# Designing a minibinder against PtsN

The target is the PTS IIA-like nitrogen regulatory protein PtsN from Alphaproteobacteria.

Target sequence: MGDLAGLLTPDRVRIGVDARSKRQVLQRLADDFAGDLGLPAADLLRALLEREKLGTTGIGEGLAIPHAKLAEIDRVAGFFMRLDEPVDFDALDERAVDLVFCLLAPADLGAEHLKALARVARTFRDADLCARLRAAPTPAAVFDLLVPPAASSAA

Starting binder: RRRRRRRRPTTFYQFFRGPNSLFILVYDQDDDGVVVYANLIMVRTDDDGEPDVDQLRRLLRQAQRRLRRARRPAVRRTLRTIIALLRLLLRARQ

Here is the predicted structure of the unmutated complex.
């Protein structure tokens, strides 16, 4: 089981997000989280948009993993949003996205970037988890689903 | 005497598994090993770990449509790689 300990903190979870387009989703990520990284929102938005130009970050089944490299950070950071309404992300399976996990990495990362991306993808591979994420009533409940207490350390 | 980054990164791929899923990861890496960007696609698998044929066919059709409209060379390269991998998976499912 992948968990997102070290990638996600309770303050980096949002639910009930009102966005009506992919651009607005990326804008909302930048607006809500750029300050946490010490960046202007415009700089984070630019990085996310530049990455999106190279192909959709919607990976299927209603999930998107927007991701980008940033020179201004020194460790990988994750941010989660559940959208109020599914949004067209131009995903290859043509499903609109309602679960968004943004993954940001230092500019010079190689294999560690890929490992982080795979870790996020494996976490969201569980359809039962995603159903619970969609039904969760609070950001704290979402966080507990994505970073379960103590259970990951028992192995 | 500026040495510009004019080289195109090299495109690589890998598959990795999760429960009832197969992921296709396509990524570009420069000469220094830095990952420039990555693309990820989730494919459903059955209980035997075999990719869903109908989904593979739908994904292939969509990737082919996107390639016909794509203008940027990096996007076209990525789509051609995705198409090749989807065809590979379909042939293995025969």
């Amino acid at each position: 089981m992948g968990d997102l300990a070290g990638l996600l903190t309770p303050d980096r979870v949002r639910i009930g997000v009102d966005a009506r387009s992919k651009r607005q989703v990326l804008q909302r990520l930048a607006d809500d989280f750029a300050g946490d990284l010490g960046l202007p929102a415009a700089d984070l938005l630019r990085a996310l948009l530049e990455r999106e130009k190279l192909g959709t970050t919607g990976i299927g089944e209603g999930l998107a993993i927007p991701h980008a490299k940033l020179a201004e950070i020194d460790r990988v950071a994750g941010f989660f949003m559940r959208l109020d309404e599914p949004v067209d992300f131009d995903a290859l399976d043509e499903r609109a996205v309602d679960l968004v996990f943004c993954l940001l990495a230092p500019a010079d990362l190689g294999a560690e970037h890929l490992k982080a991306l795979a870790r996020v993808a494996r976490t969201f591979r569980d359809a039962d988890l995603c159903a619970r994420l969609r039904a969760a009533p609070t950001p704290a409940a979402v966080f507990d689903l994505l970073v379960p207490p103590a259970a990951s350390s028992a192995a | 005497r500026r040495r510009r980054r004019r080289r195109r990164p090299t495109t690589f791929y890998q598959f990795f598994r999760g429960p009832n899923s197969l992921f296709i990861l396509v990524y570009d890496q420069d000469d220094d090993g830095v990952v420039v960007y990555a693309n990820l696609i989730m494919v459903r698998t059955d209980d035997d770990g075999e990719p869903d044929v109908d989904q593979l066919r739908r994904l292939l059709r969509q990737a082919q449509r996107r390639l016909r409209r794509a203008r940027r060379p990096a996007v076209r390269r990525t789509l051609r790689t995705i198409i090749a991998l989807l065809r590979l998976l379909l042939r293995a499912r025969q």

All structures and binding outcomes here are computed predictions, with nothing measured in the lab.

## The first helix and the sheet

We begin with V35->Q + R66->K. In a binder loop, V35 touches the target's G110, H113 and L114, and makes backbone hydrogen bonds with K69 and L109. On the first helix, R66 forms a salt bridge with target D90 and contacts A91 and L92. Predicted binding is essentially unchanged, so the starting design stays our reference, the best so far. Q35 retains only K69 and L114, while lysine preserves the salt bridge, which may explain the tolerance.

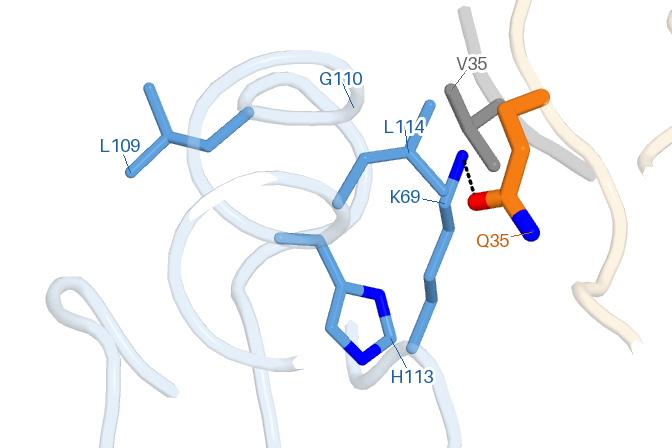
V35->Q near target K69, L109 and L114, with the old side chain gray, the new one orange and target residues blue. Here and below, any dashes link polar atoms that lie close in one sampled model; the discussion ignores those that don't recur across predictions.

Next comes P19->L + R66->E, replacing a loop proline that rests against target R125 and the arginine paired with target D90. The predicted effect is strongly negative, and the variant cannot be placed reliably on the target. Glutamate could repel D90, though losing the proline's rigidity may also matter.

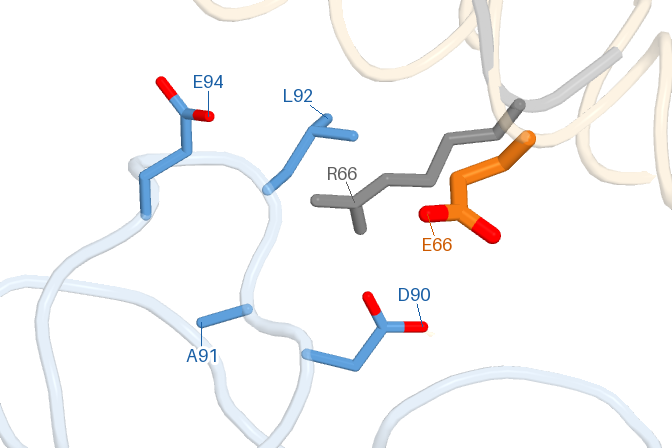
R66->E near target D90, A91 and L92, with the variant laid onto the reference pose.

In L25->Y + Q55->R, the old leucine, on the second strand, meets target L114, and the helical glutamine grazes target E61. This variant ranks far lower. Yet Y25 adds target L117, and R55 forms a salt bridge with E61. The binder's F16 and Y27 lose target R122 and L114 respectively, so the larger ring may be disturbing its neighbors.

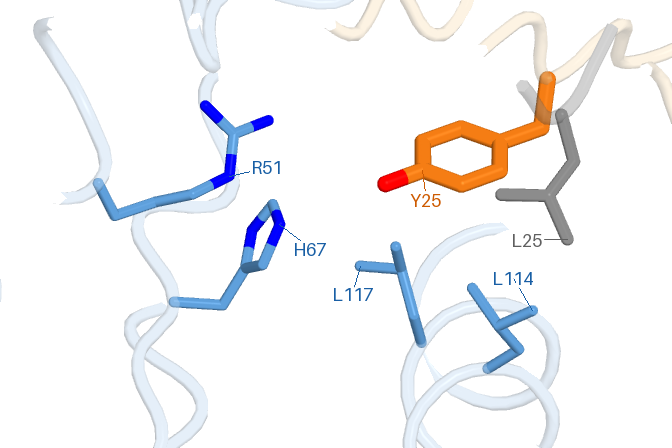
L25->Y beside target L114 and L117.

L25->F + V75->I changes that same leucine, along with a second-helix valine lying against target L54. Again, predicted affinity is much lower. F25 reaches target L114 and L117, I75 hardly meets L54, and the binder's V35 loses its backbone bond to target L109. Both aromatic substitutions at 25 accompany large losses, suggesting limited room, although neither comes alone.

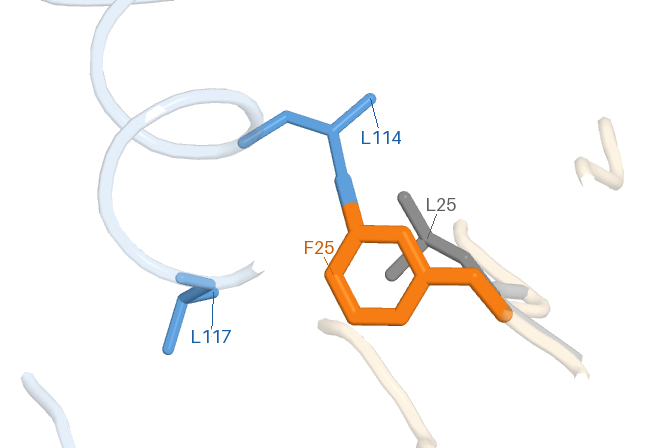
L25->F beside target L114 and L117.

Q62->N + A63->N alters first-helix neighbors that both touch target L92, with Q62 also hydrogen-bonding to target E94. The variant comes out behind in the prediction. N62 bonds to the L92 backbone but loses E94, and N63 only brushes L92. Asparagine is probably too short at 62, and it is less suited to a helix than either original residue.

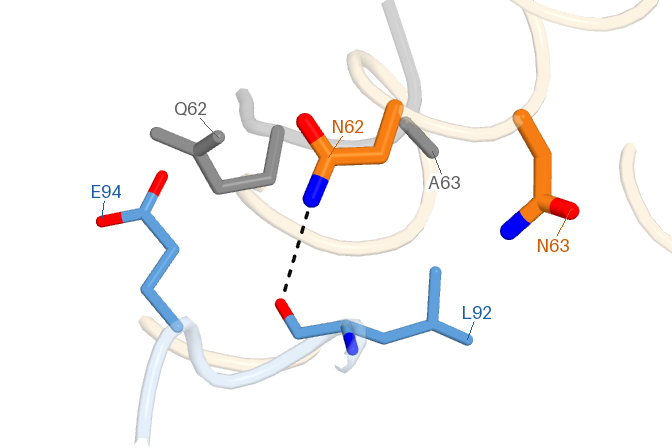
Q62->N + A63->N near target L92 and E94.

Now take G33->T + R66->H. The loop glycine skims target G110, while the arginine holds target D90. Predicted binding is sharply reduced. T33 remains peripheral, and H66 touches D90 and L92 without the salt bridge, although binder R69 now supplies one. The contacts leave the size of the drop unexplained; perhaps the loop needs glycine's flexibility.

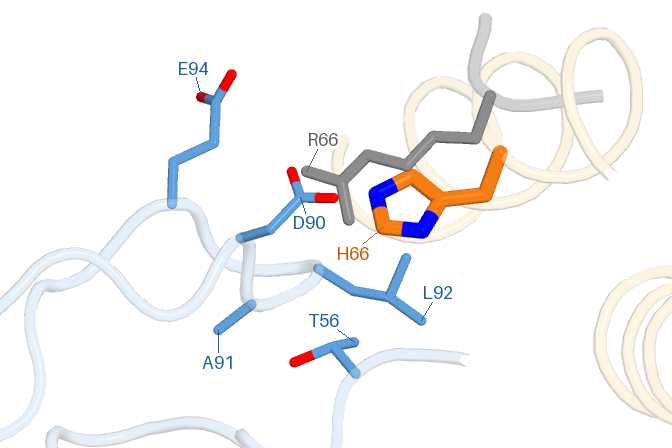
R66->H near target D90 and L92.

A38->V + M42->A takes us to the third strand. A38 hydrogen-bonds through its backbone to target R51 and H67, while M42 pairs backbones with target I59 and lies against I59 and E61. The predicted effect is negative. V38 loses the H67 bond but gains target L114 and L117, whereas A42 gives up its old partners and touches R125. Losing the methionine's anchorage plausibly outweighs any added packing at 38.

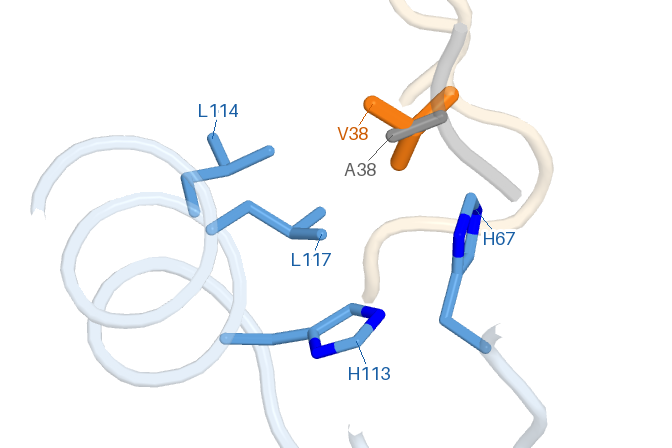
A38->V among target H67, H113, L114 and L117.

With N39->M + R66->F, we replace a strand residue loosely adjoining target R51 and T56, and again the partner of target D90. The variant ranks about level with the reference. M39 stays marginal, while F66 lies against target T56, D90 and L92. A broad nonpolar ring can apparently make up for the salt bridge.

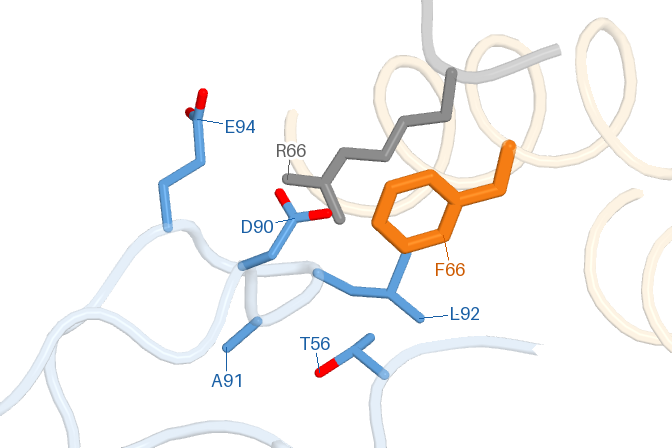
R66->F beside target T56, D90 and L92.

## Around the target's R125 and I59

The next variant is S21->M + E50->R. S21, on the second strand, touches target R125, and the loop residue E50 has no lasting target contact. Predicted affinity is higher, and this becomes the reference. M21 spans target E61 and R125, the binder's F23 gains target I59 and I65, and binder R17 makes a backbone bond to R125. R50 still has no steady partner. Methionine's reach is the likelier explanation, but an effect of the charge reversal cannot be excluded.

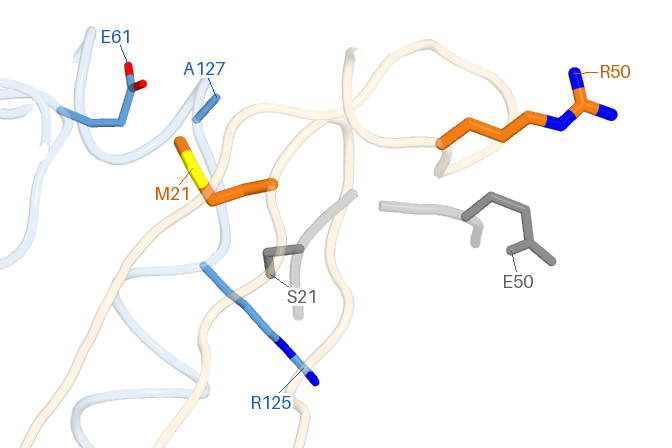
S21->M + E50->R, with target E61, R125 and A127.

From there we try G18->N + F23->L. G18 lies just within reach of target R125, and F23 sits against target I59, I65 and A121. The variant falls far behind in the prediction. Although N18 hydrogen-bonds to R125, L23 keeps only A121. Leucine probably underfills this hydrophobic patch, and replacing glycine may also strain the backbone.

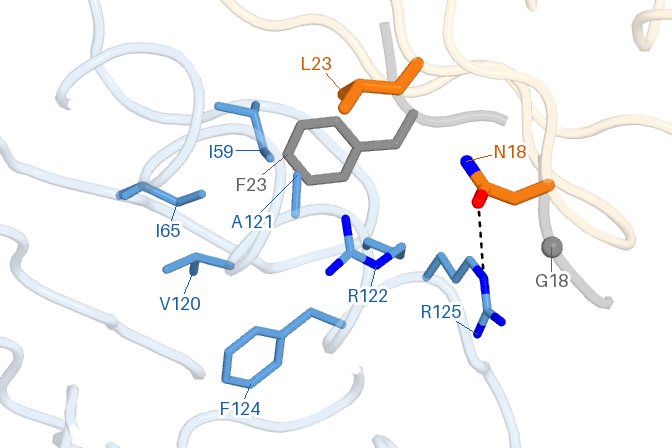
G18->N + F23->L near target I59, I65, A121 and R125.

F23->M + R66->Y replaces the same phenylalanine and the arginine contacting target D90 and L92. Predicted binding holds roughly steady, and the reference stands. M23 reaches target I59, A121, F124 and R125, suggesting that a long, flexible chain can cover the patch where branched leucine falls short. Y66 touches target T56 and L92 and hydrogen-bonds to the D90 backbone, again managing without a salt bridge.

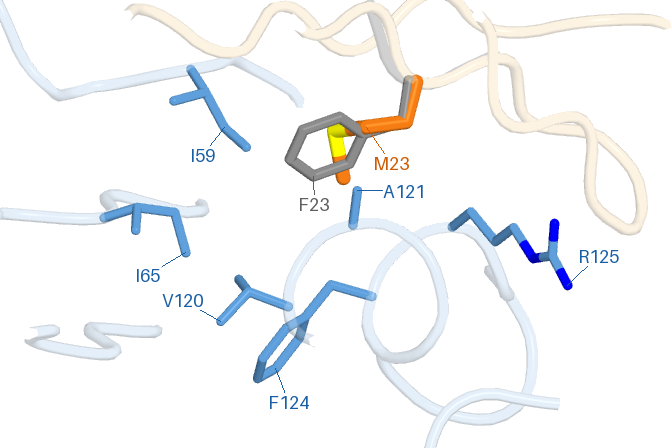
F23->M among target I59, A121, F124 and R125.

## The third strand and its neighbors

In V36->A + Y37->F, the valine grazes target K69 and the tyrosine rests on target R51 and L54. The predicted effect is large and negative. Both replacements keep those contacts, so the local picture explains little. Farther away, the binder's F23 loses target I59 and I65, hinting at a shift of the sheet, perhaps because alanine supports a strand less well than valine.

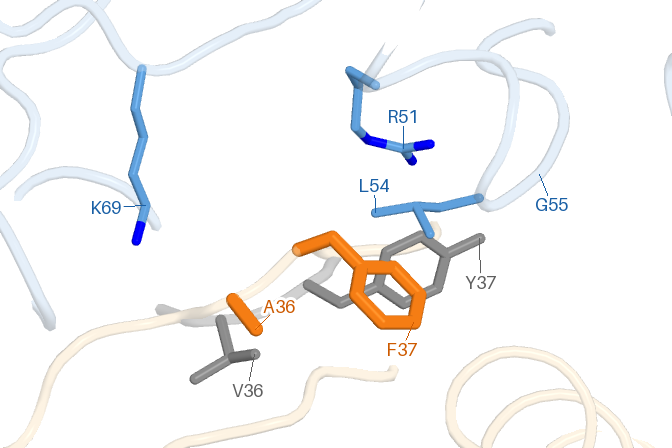
V36->A + Y37->F near target R51, L54 and K69.

P19->Y + L40->P changes a proline now only loosely near target R125, D126 and A127, and a strand leucine touching target I59. This variant ranks much lower. Y19 hardly engages R125, and P40 still meets I59. Proline lacks the backbone NH used in strand pairing, so it may weaken the sheet, though the loop mutation could contribute.

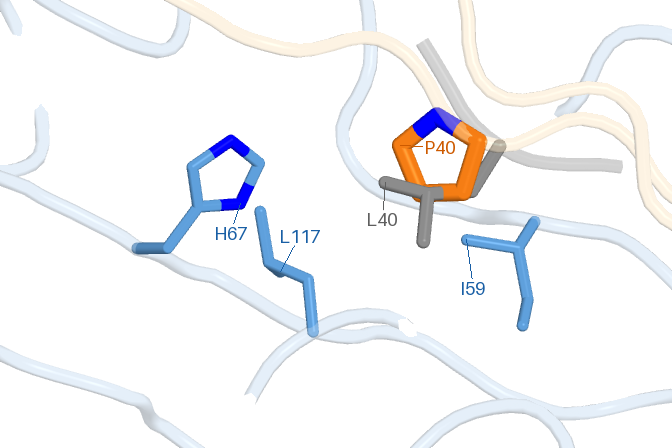
L40->P near target I59, H67 and L117.

F23->Q + R44->L replaces the ring against target I59, I65 and A121, plus the arginine salt-bridged to target E61. Predicted binding is greatly reduced, with no dependable bound arrangement. Putting a polar group on a hydrophobic patch and removing a charge pair could each be costly, and we cannot separate them.

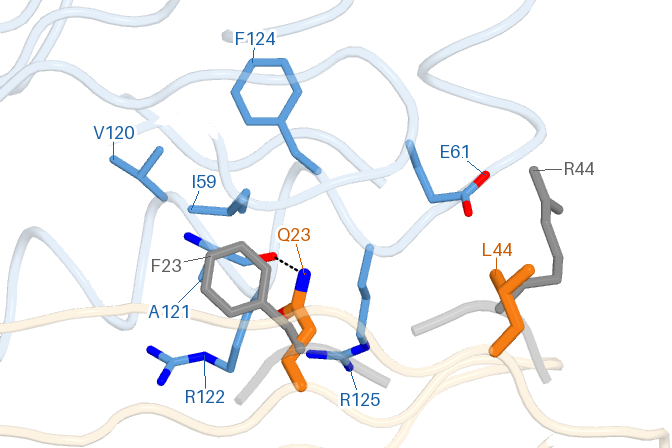
F23->Q + R44->L, with target I59, E61 and A121.

Now consider A38->I + Q62->R. In the reference, A38 makes a backbone bond to target R51, and Q62 touches target L92. The variant comes out ahead in the prediction and becomes the reference. I38 keeps its bond and fits against target H67, H113 and L117. R62 bonds to the L92 backbone and forms a salt bridge with target E94. Either could drive the gain: isoleucine fills space that alanine leaves open, and arginine brings reach and a complementary charge. Valine at 38 also added packing, but came paired with the loss of M42.

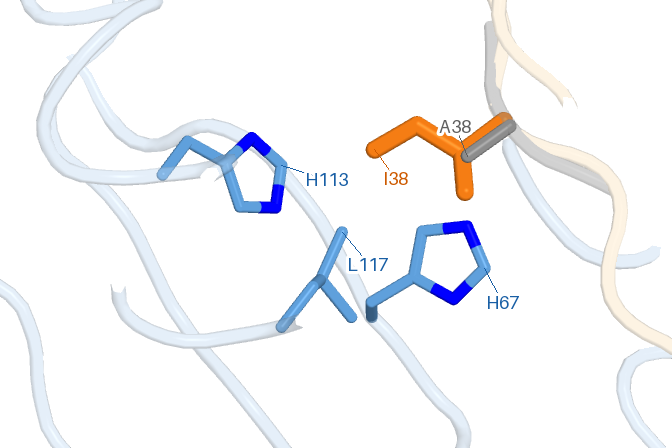
A38->I against target H67, H113 and L117.

## The edges of the interface

In R17->P + I41->V, the arginine bonds through its backbone to target R125, and the isoleucine skirts target I59 and L92. The predicted effect is about neutral, so neither mutation is kept. P17 preserves the bond, which evidently needs no arginine side chain, and V41 stays at the margin of I59.

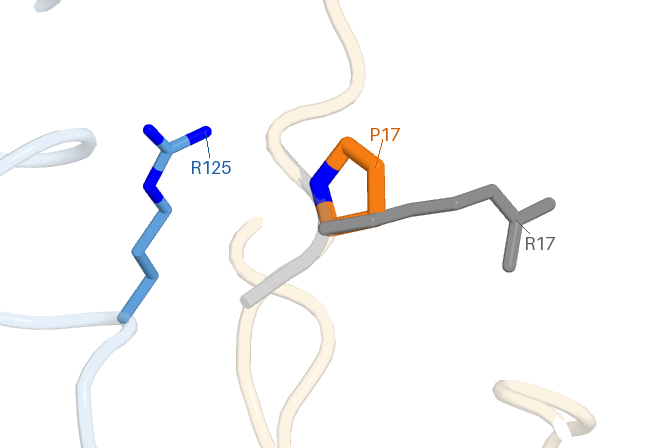
R17->P beside target R125.

R72->D + A74->R changes a loop residue touching target L54 and a second-helix residue with no steady target partner. Predicted affinity is about the same, and the reference stays. D72 and R74 both merely brush L54, suggesting that this edge contributes little.

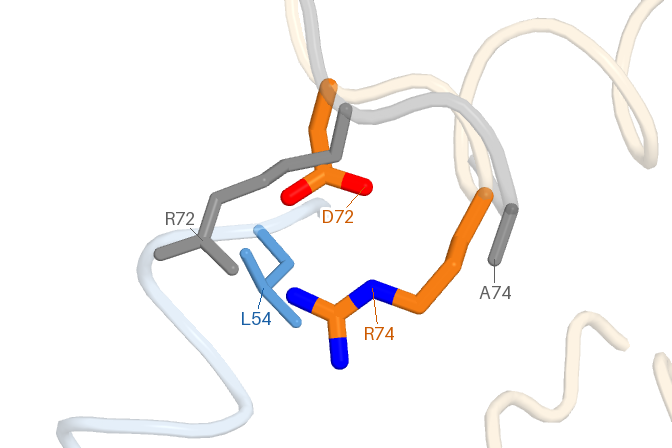
R72->D + A74->R near target L54.

## The interface as a whole

The best design carries S21->M + E50->R + A38->I + Q62->R. It ranks far higher than the start, and its interface is predicted with confidence.

Final binder: RRRRRRRRPTTFYQFFRGPNMLFILVYDQDDDGVVVYINLIMVRTDDDGRPDVDQLRRLLRRAQRRLRRARRPAVRRTLRTIIALLRLLLRARQ

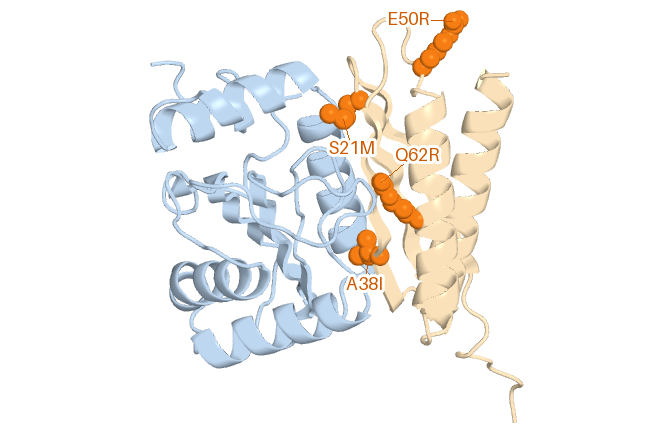
The final complex, with the target pale blue, the binder pale orange and side chains that differ from the start as orange spheres.

Since mutations always come in pairs, preferences at single positions remain inferences. The predictions favor a sheet with well-fitted hydrophobic side chains: methionine at binder position 21 reaching target E61 and R125, phenylalanine or methionine at 23 covering target I59 and A121, leucine at 25 against target L117, and isoleucine at 38 against target H67, H113 and L117. They also favor keeping the binder's V36, Y37, L40 and M42 along the third strand, where M42 pairs with the backbone of target I59.

Around that core, the favored design places binder R44 by target E61 and binder R62 by target E94. Binder position 66, over target D90 and L92, appears to accept arginine, lysine, phenylalanine or tyrosine.

In the binder, the predictions argue against aromatic rings at 25, leucine or glutamine at 23, proline at 40, alanine at 42, asparagine at 62 and 63, and glutamate or histidine at 66. They also counsel care with G18, P19 and G33, whose value may lie in shaping the backbone.